Side Chains at the Interface of a Nanobody and a GntR Family Regulator

A protein surface that mixes charged, polar and nonpolar groups poses a problem of compensation: a binder must replace the hydrogen bonds that polar groups made with water while also fitting closely against the hydrocarbon nearby. The largely helical site considered here, on a GntR family transcriptional regulator from the Terrabacteria group, was such a surface.

Target sequence: MIQISYQDPRPIYEQVRDAYRQQILAGVLEPGVQLPSVRELSSRLAVNPNTIQRAYRELEQEGCISSVRGKGSFVADVSGAAEARRRELFERFDQLVHELESLGVTPAELGQRVGGGEG

Starting nanobody sequence: QVQLVESGGGMVQPGGSLRLSCAASGFTFSDYSMSWVRRAPGKGPEWVSTIGTFLYIKSYADSVKGRFTISRDNAKNTLYLQMNSLKPEDTALYYCARRNVDDDGPYFDHWGQGTQVTVSS

In silico complex, binder last:
């Protein structure tokens, strides 16, 4: 289940949107699963229904869900796009790493930046 | 003002290919989910494909999966539809449509004029 925080500086609708986006990208919510209705979720989270409506509209604009009038909002199949984007980002990451190494950055320095390593 | 202008339609034989383009202006293109919708002679509108604003998530009608590819170039404000293995039933006027961001209005709030695709032997 998603959670919200009133101490988080992000507006509540962004927290809801981001939480569902992450669950969908991670595969926690499978394609075709129906999200709670606006009414149900707004009641659970004790927030204005308009807040949930906005979060769902943004998820739909992103392509993470599809809304069917009269039937609800359903998780889209994002696995192919997420996998393709991850591969693209790793290719760009590798190109950046190669360029940094030719400027004298060591693997230890790169590891420090990525992992924030202890030690 | 919001404008959507389609191009790239034409006549092709079955099995052929076409690439449709839609030039967008008058709004922040990258903020909107964009769709292709087609209208065959004597029929109502049929949704073809949608591309989202995040990770270029794409969706397709079953009738075109595997044959059509939607894409977008946000730097050029242009939406594309690559159509391969065309069939006579793909004959239609193809519209570029912008997904409305508001609750109080039509599902697609702006449409282009359409570009005609004719597939015949």

All structures and changes in binding were computed from modelled interfaces, and none was measured. Residues are numbered sequentially along each chain, without an antibody numbering scheme. Each candidate carried one substitution and was compared with the parent sequence, meaning the best design up to that point.

1. The first candidate carried isoleucine in place of Thr53, in the binder's second complementarity-determining region (CDR2). In the prediction, it looked like a step backward. Thr53 had paired backbone to backbone with target Gln61 and offered its hydroxyl to that residue's main chain. Isoleucine is similarly branched but lacks the hydroxyl, a plausible cause of the loss, although the candidate could not be placed reliably on the target.

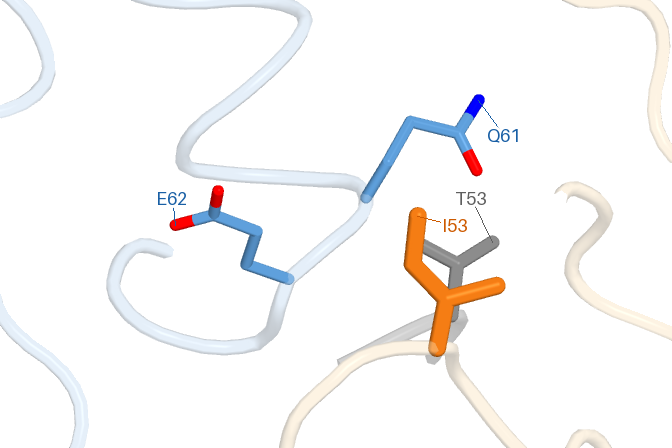
Isoleucine (orange) in place of binder Thr53 (gray), with target Gln61 and Glu62 (blue). Dashes in these pictures mark polar contacts in a single prediction; the text counts only contacts that most of the models share.

2. With glycine in place of the same Thr53, the target was predicted to be engaged less well than by the parent sequence. No dependable binding geometry emerged. Glycine can still form backbone hydrogen bonds, so the result suggested that the threonine side chain itself mattered beside target Gln61.

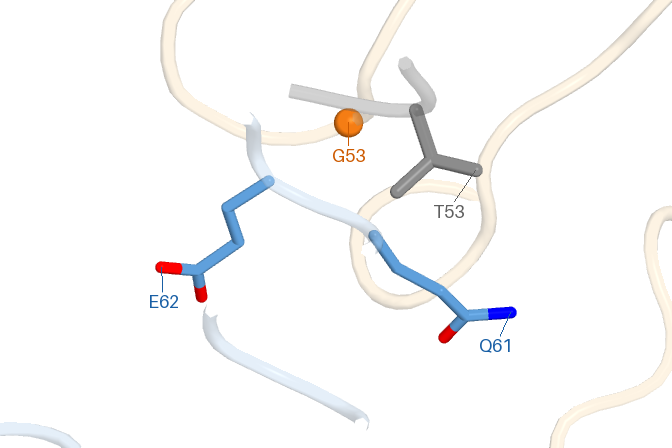
Glycine in place of binder Thr53, with target Gln61 and Glu62.

3. Once asparagine stood in place of Asp103, in CDR3, the binder was expected to grip more loosely than the parent sequence. Asp103 had formed a salt bridge with target Arg57. The new contacts were uncertain, but asparagine keeps roughly the shape of aspartate without its charge, which pointed to the charge as the useful feature.

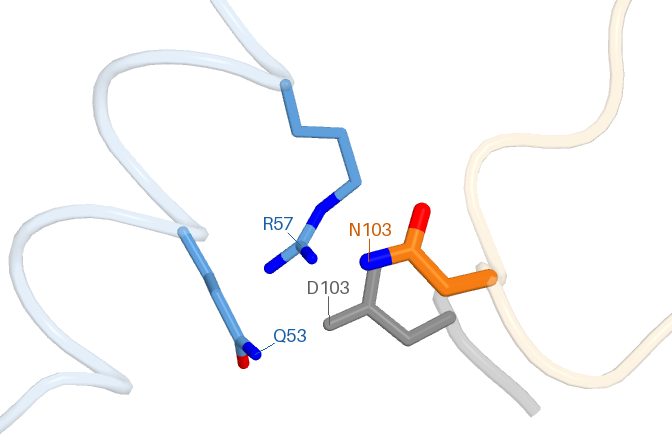
Asparagine in place of binder Asp103, with target Gln53 and Arg57.

4. Valine in place of Phe54, in CDR2, looked like a setback for predicted binding. The ring had rested against target Arg21 and Glu62, whose charged tips sit on hydrocarbon stems. Valine was probably too short to cover those stems, though the model gave no trustworthy arrangement in which to check this.

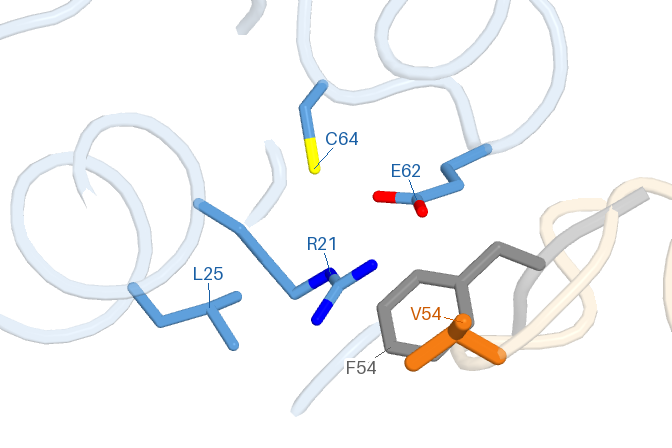
Valine in place of binder Phe54, with target Arg21, Leu25, Glu62 and Cys64.

5. With alanine in place of Ser33, in CDR1, the target was predicted to be engaged about as well as before. Alanine kept both the backbone hydrogen bond and the packing with target Gln61, while binder Leu55 lost contact with target Ala82. The serine hydroxyl appeared dispensable in this setting, but the substitution offered no advantage and was not retained.

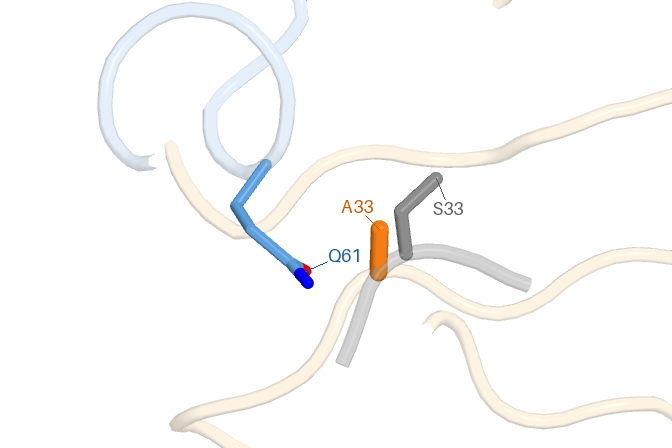
Alanine in place of binder Ser33, with target Gln61.

6. Once tyrosine stood in place of Val101, in CDR3, the binder was predicted to grip far more tightly. Valine had supplied only a backbone hydrogen bond to target Arg57; tyrosine kept it and also lay against target Glu60 and Gln61. Elsewhere, binder Ser33 gained a hydrogen bond to Gln61, and binder Asp104 gained packing and a salt bridge with target Arg69. Binder Arg99 lost its salt bridge to Glu60, and binder Asn100 its backbone bond to Gln61. The broader coverage and rearranged contacts apparently outweighed these losses, and this candidate became the parent sequence.

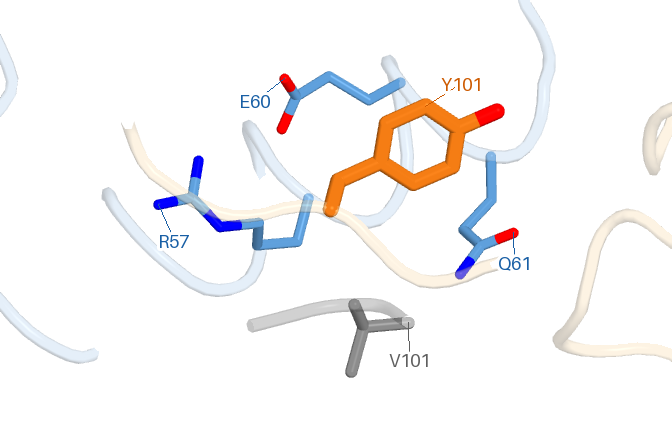
Tyrosine in place of binder Val101, with target Arg57, Glu60 and Gln61 and the earlier binder superimposed on the new pose.

7. Glycine in place of Tyr56, in CDR2, looked like a large step backward in the model. Tyr56 had leaned against target Arg85, and without it the binder had no well-defined placement. Aromatic rings pack favorably against arginine, so the loss of that surface, perhaps with added loop flexibility, could account for the result.

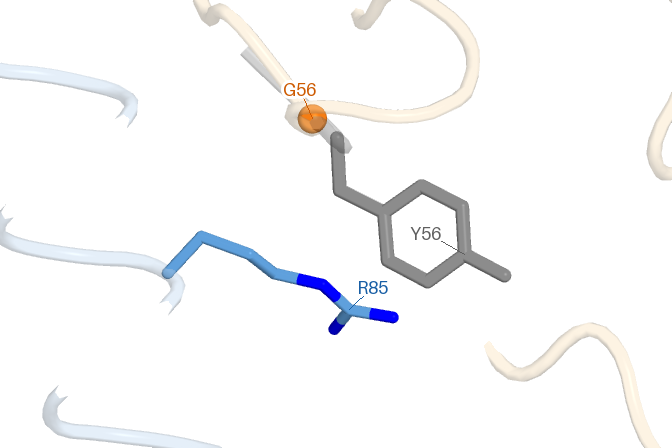
Glycine in place of binder Tyr56, with target Arg85.

8. With phenylalanine in place of Leu55, in CDR2, the target was predicted to be engaged better than by the parent sequence. Leucine had touched target Val78, Ala82 and Arg85. Phenylalanine gave up Arg85 but added Arg21, Leu25, Glu62, Cys64 and Ala81, while binder Ile57 lost contact with target Gly63 and Val78. The larger ring seemed to fill this mostly nonpolar patch more completely, and it was carried forward.

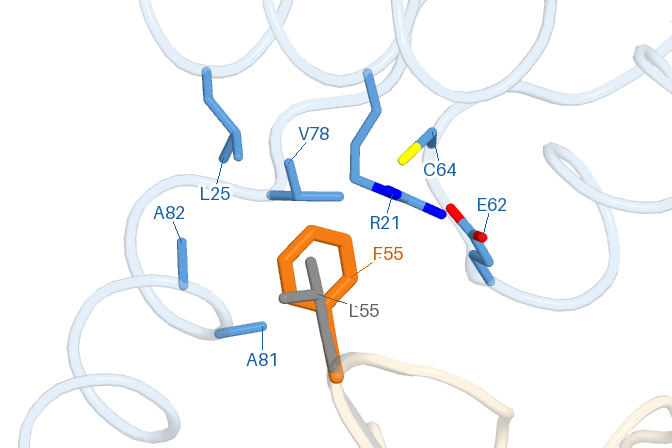
Phenylalanine in place of binder Leu55, with target Arg21, Leu25, Glu62, Cys64, Val78, Ala81 and Ala82.

9. Once isoleucine stood in place of Arg99, in CDR3, the binder was expected to hold the target more tightly. Either residue made a backbone hydrogen bond to target Gln61, and the only other change was that binder Phe55 left target Glu62, so the contacts did not explain the gain. Arginine had already lost its salt bridge, and a compact nonpolar residue may have supported the loop better. Ile99 joined the parent sequence.

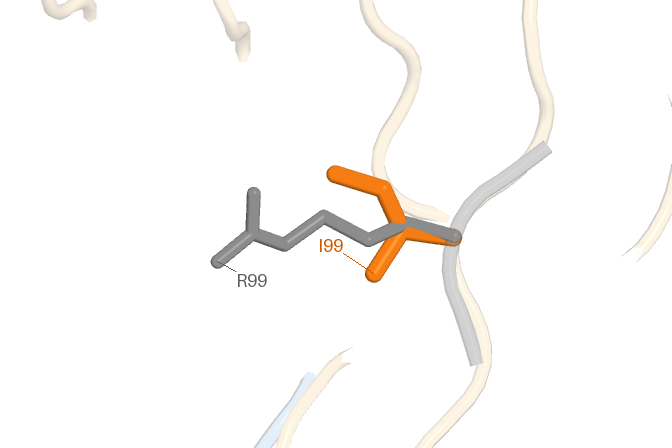
Isoleucine in place of binder Arg99, with no target residue near enough to be drawn.

10. Tyrosine in place of Asp103 looked like a severe loss in computed binding. The salt bridge to target Arg57 gave way to a glancing contact with target Arg69, and binder Phe55 lost its packing on target Ala81. As with asparagine, the likely cause was removal of the negative charge, for which extra bulk did not compensate.

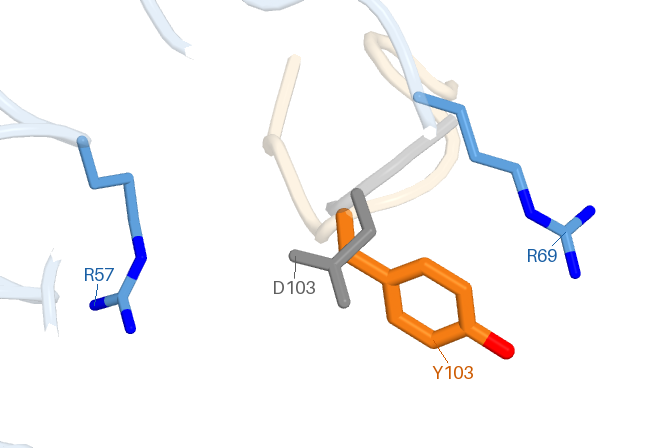
Tyrosine in place of binder Asp103, with target Arg57 and Arg69.

11. With tryptophan in place of Tyr101, predicted engagement was far poorer than for the parent sequence. Tryptophan lay against target Arg57, Glu60 and Gln61, but lacked the backbone hydrogen bond to Arg57 and the bond that tyrosine by then made to the Glu60 main chain. Binder Ile57 regained target Gly63, and binder Asp31 no longer sat near the like charge of target Glu58. Neither change appeared to repay the lost hydrogen bonds.

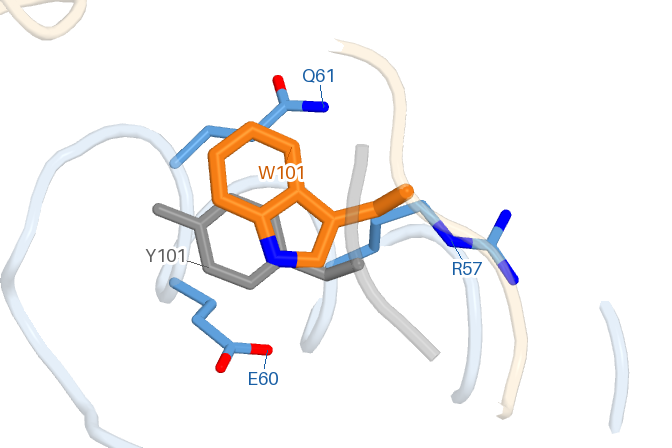
Tryptophan in place of binder Tyr101, with target Arg57, Glu60 and Gln61.

12. Once valine was put in place of Phe54, this time in the current parent sequence, the predicted grip became far looser. The ring had still covered target Arg21 and Glu62, and the valine candidate again lacked a credible placement. The substitutions retained elsewhere had evidently not made this packing redundant.

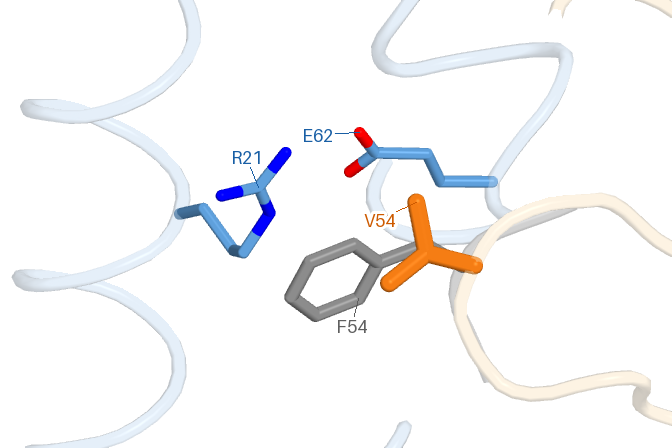
Valine in place of binder Phe54, superimposed on the parent pose, with target Arg21 and Glu62.

13. Valine in place of Phe55 looked like a major setback in the prediction. Phenylalanine had spanned target Arg21, Leu25, Cys64, Val78, Ala81 and Ala82, whereas the contacts of valine could not be assigned with confidence. Since leucine had also ranked below phenylalanine, the patch seemed to require reach as well as nonpolar character.

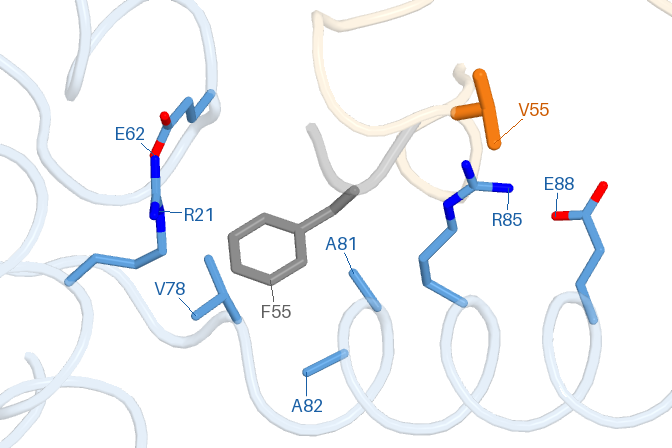
Valine in place of binder Phe55, superimposed on the parent pose, with target residues including Arg21, Val78, Ala81 and Ala82.

14. With asparagine in place of Ile99, the target was predicted to be engaged far less well. No reliable complex was obtained. Isoleucine had met target Gln61 only through its backbone, so the penalty may have arisen within the binder, where a polar amide could have disturbed the packing that shaped CDR3.

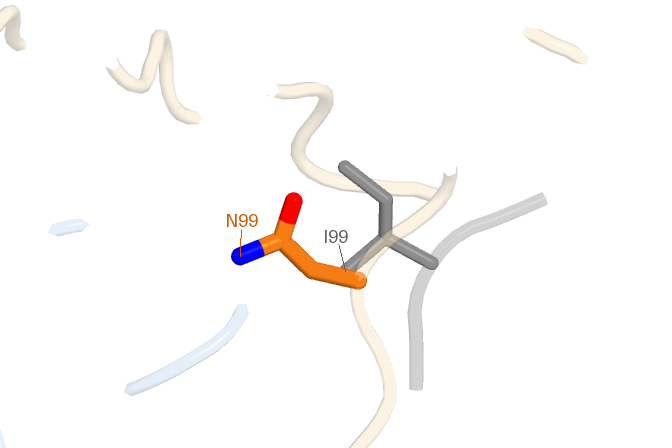
Asparagine in place of binder Ile99, with no target residue near enough to be drawn.

15. Once lysine stood in place of Gly52, in CDR2, the binder was expected to grip far more loosely. Glycine had only grazed target Gln61. Lysine pressed against target Gln61, Glu62 and Gly63, and binder Phe54 gained a backbone hydrogen bond to target Arg85. These added contacts did not explain the decline, which may have reflected crowding or the cost of partly burying a charge.

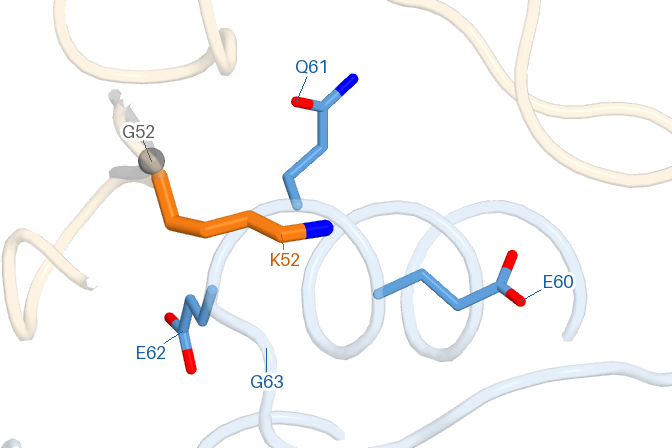
Lysine in place of binder Gly52, with target Glu60, Gln61, Glu62 and Gly63.

16. Serine in place of Ile99 looked like a large step backward for modelled binding. Its backbone bond to target Gln61 survived, but binder Ser33 exchanged a hydrogen bond to the Gln61 main chain for packing. Binder Phe55 traded target Cys64 for Arg85, binder Ile57 reached target Gly63, and binder Asp31 drew away from target Glu58. Such scattered shifts suggested that isoleucine helped position the loops in a way that arginine, asparagine and serine did not.

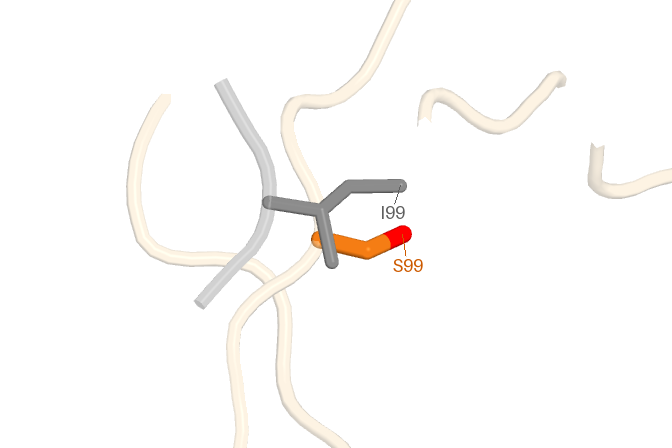
Serine in place of binder Ile99, with no target residue near enough to be drawn.

17. With histidine in place of Thr53, computed engagement fell far below that of the parent sequence. Threonine by then packed against target Gln61 and bonded to the main chains of both Gln61 and Glu62. The candidate's geometry was unresolved, but an imidazole ring probably could not present a hydrogen-bonding group in the same small space.

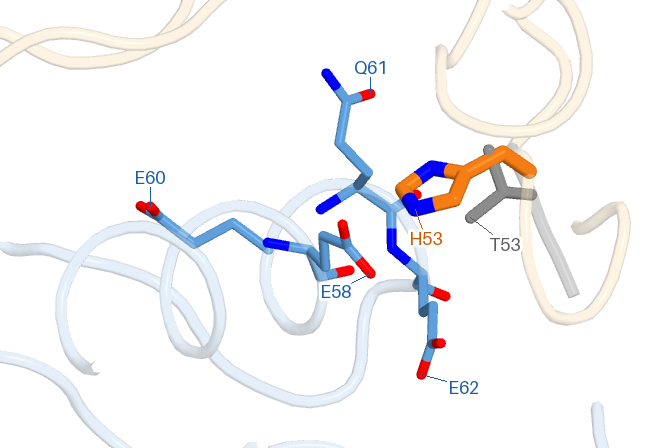
Histidine in place of binder Thr53, superimposed on the parent pose, with target Glu58, Glu60, Gln61 and Glu62.

18. Once lysine stood in place of Thr53, the binder was predicted to hold the target far more weakly. No convincing arrangement replaced the hydrogen bonds of threonine to target Gln61 and Glu62. Although the target's nearby glutamates could in principle attract lysine, every replacement at this position was consistent with a need for a short hydroxyl-bearing side chain.

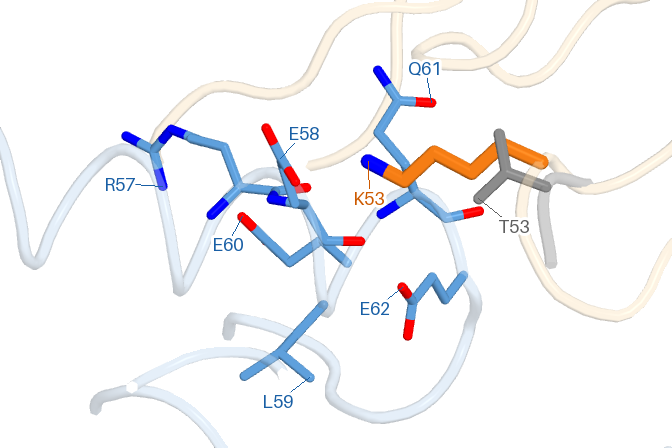
Lysine in place of binder Thr53, superimposed on the parent pose, with target Arg57 through Glu62.

19. Tryptophan in place of Phe55 looked like a steep decline in predicted binding. It covered much the same patch, gaining target Glu62 and losing Ala81, an exchange too small to explain the result by itself. Taken with valine and leucine, it suggested an optimum of size and shape that the larger indole overshot.

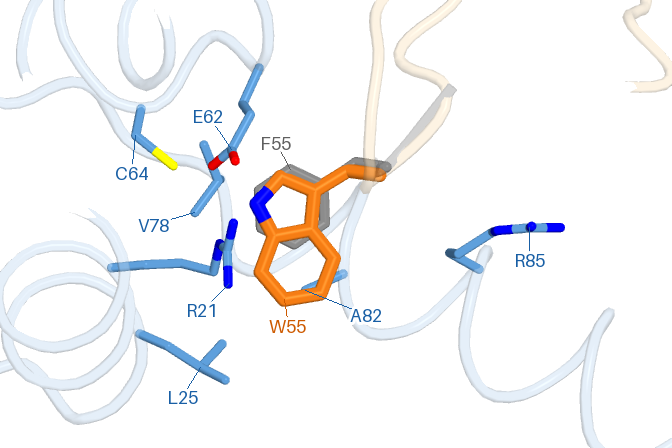
Tryptophan in place of binder Phe55, with target Arg21, Leu25, Glu62, Cys64, Val78, Ala82 and Arg85.

The best design overall carried phenylalanine in place of Leu55, isoleucine in place of Arg99 and tyrosine in place of Val101. Its interface was modelled with confidence, and it was predicted to bind far better than the starting nanobody.

Final sequence: QVQLVESGGGMVQPGGSLRLSCAASGFTFSDYSMSWVRRAPGKGPEWVSTIGTFFYIKSYADSVKGRFTISRDNAKNTLYLQMNSLKPEDTALYYCARINYDDDGPYFDHWGQGTQVTVSS

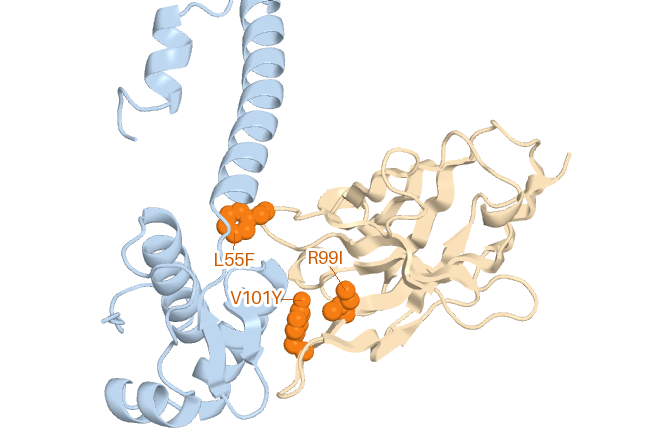
The final complex, with the target in pale blue, the binder in pale orange and the side chains that differ from the start as orange spheres.

The predictions favored a binder organized around target Gln61, which was hydrogen-bonded by binder Ser33, Thr53 and the backbone of Ile99, and covered by binder Tyr101. Threonine suited position 53, and tyrosine suited position 101, apparently by combining a flat ring with a hydroxyl that reached the target main chain. Aromatic residues in CDR2 supplied much of the packing: Phe54 against target Arg21 and Glu62, Phe55 on the patch around target Leu25, Val78 and Ala82, and Tyr56 against target Arg85. A negative charge was preferred at binder position 103, opposite target Arg57. Binder Asp104 paired similarly with target Arg69, although its contribution was never isolated.

The predictions also favored glycine over lysine at binder position 52, and nonpolar isoleucine at position 99 even though its side chain did not touch the target. The changes to avoid were small polar residues at 99, neutral residues at 103, loss of the hydroxyl at 53, removal of the rings at 54, 55 or 56, and enlargement to tryptophan at 55 or 101.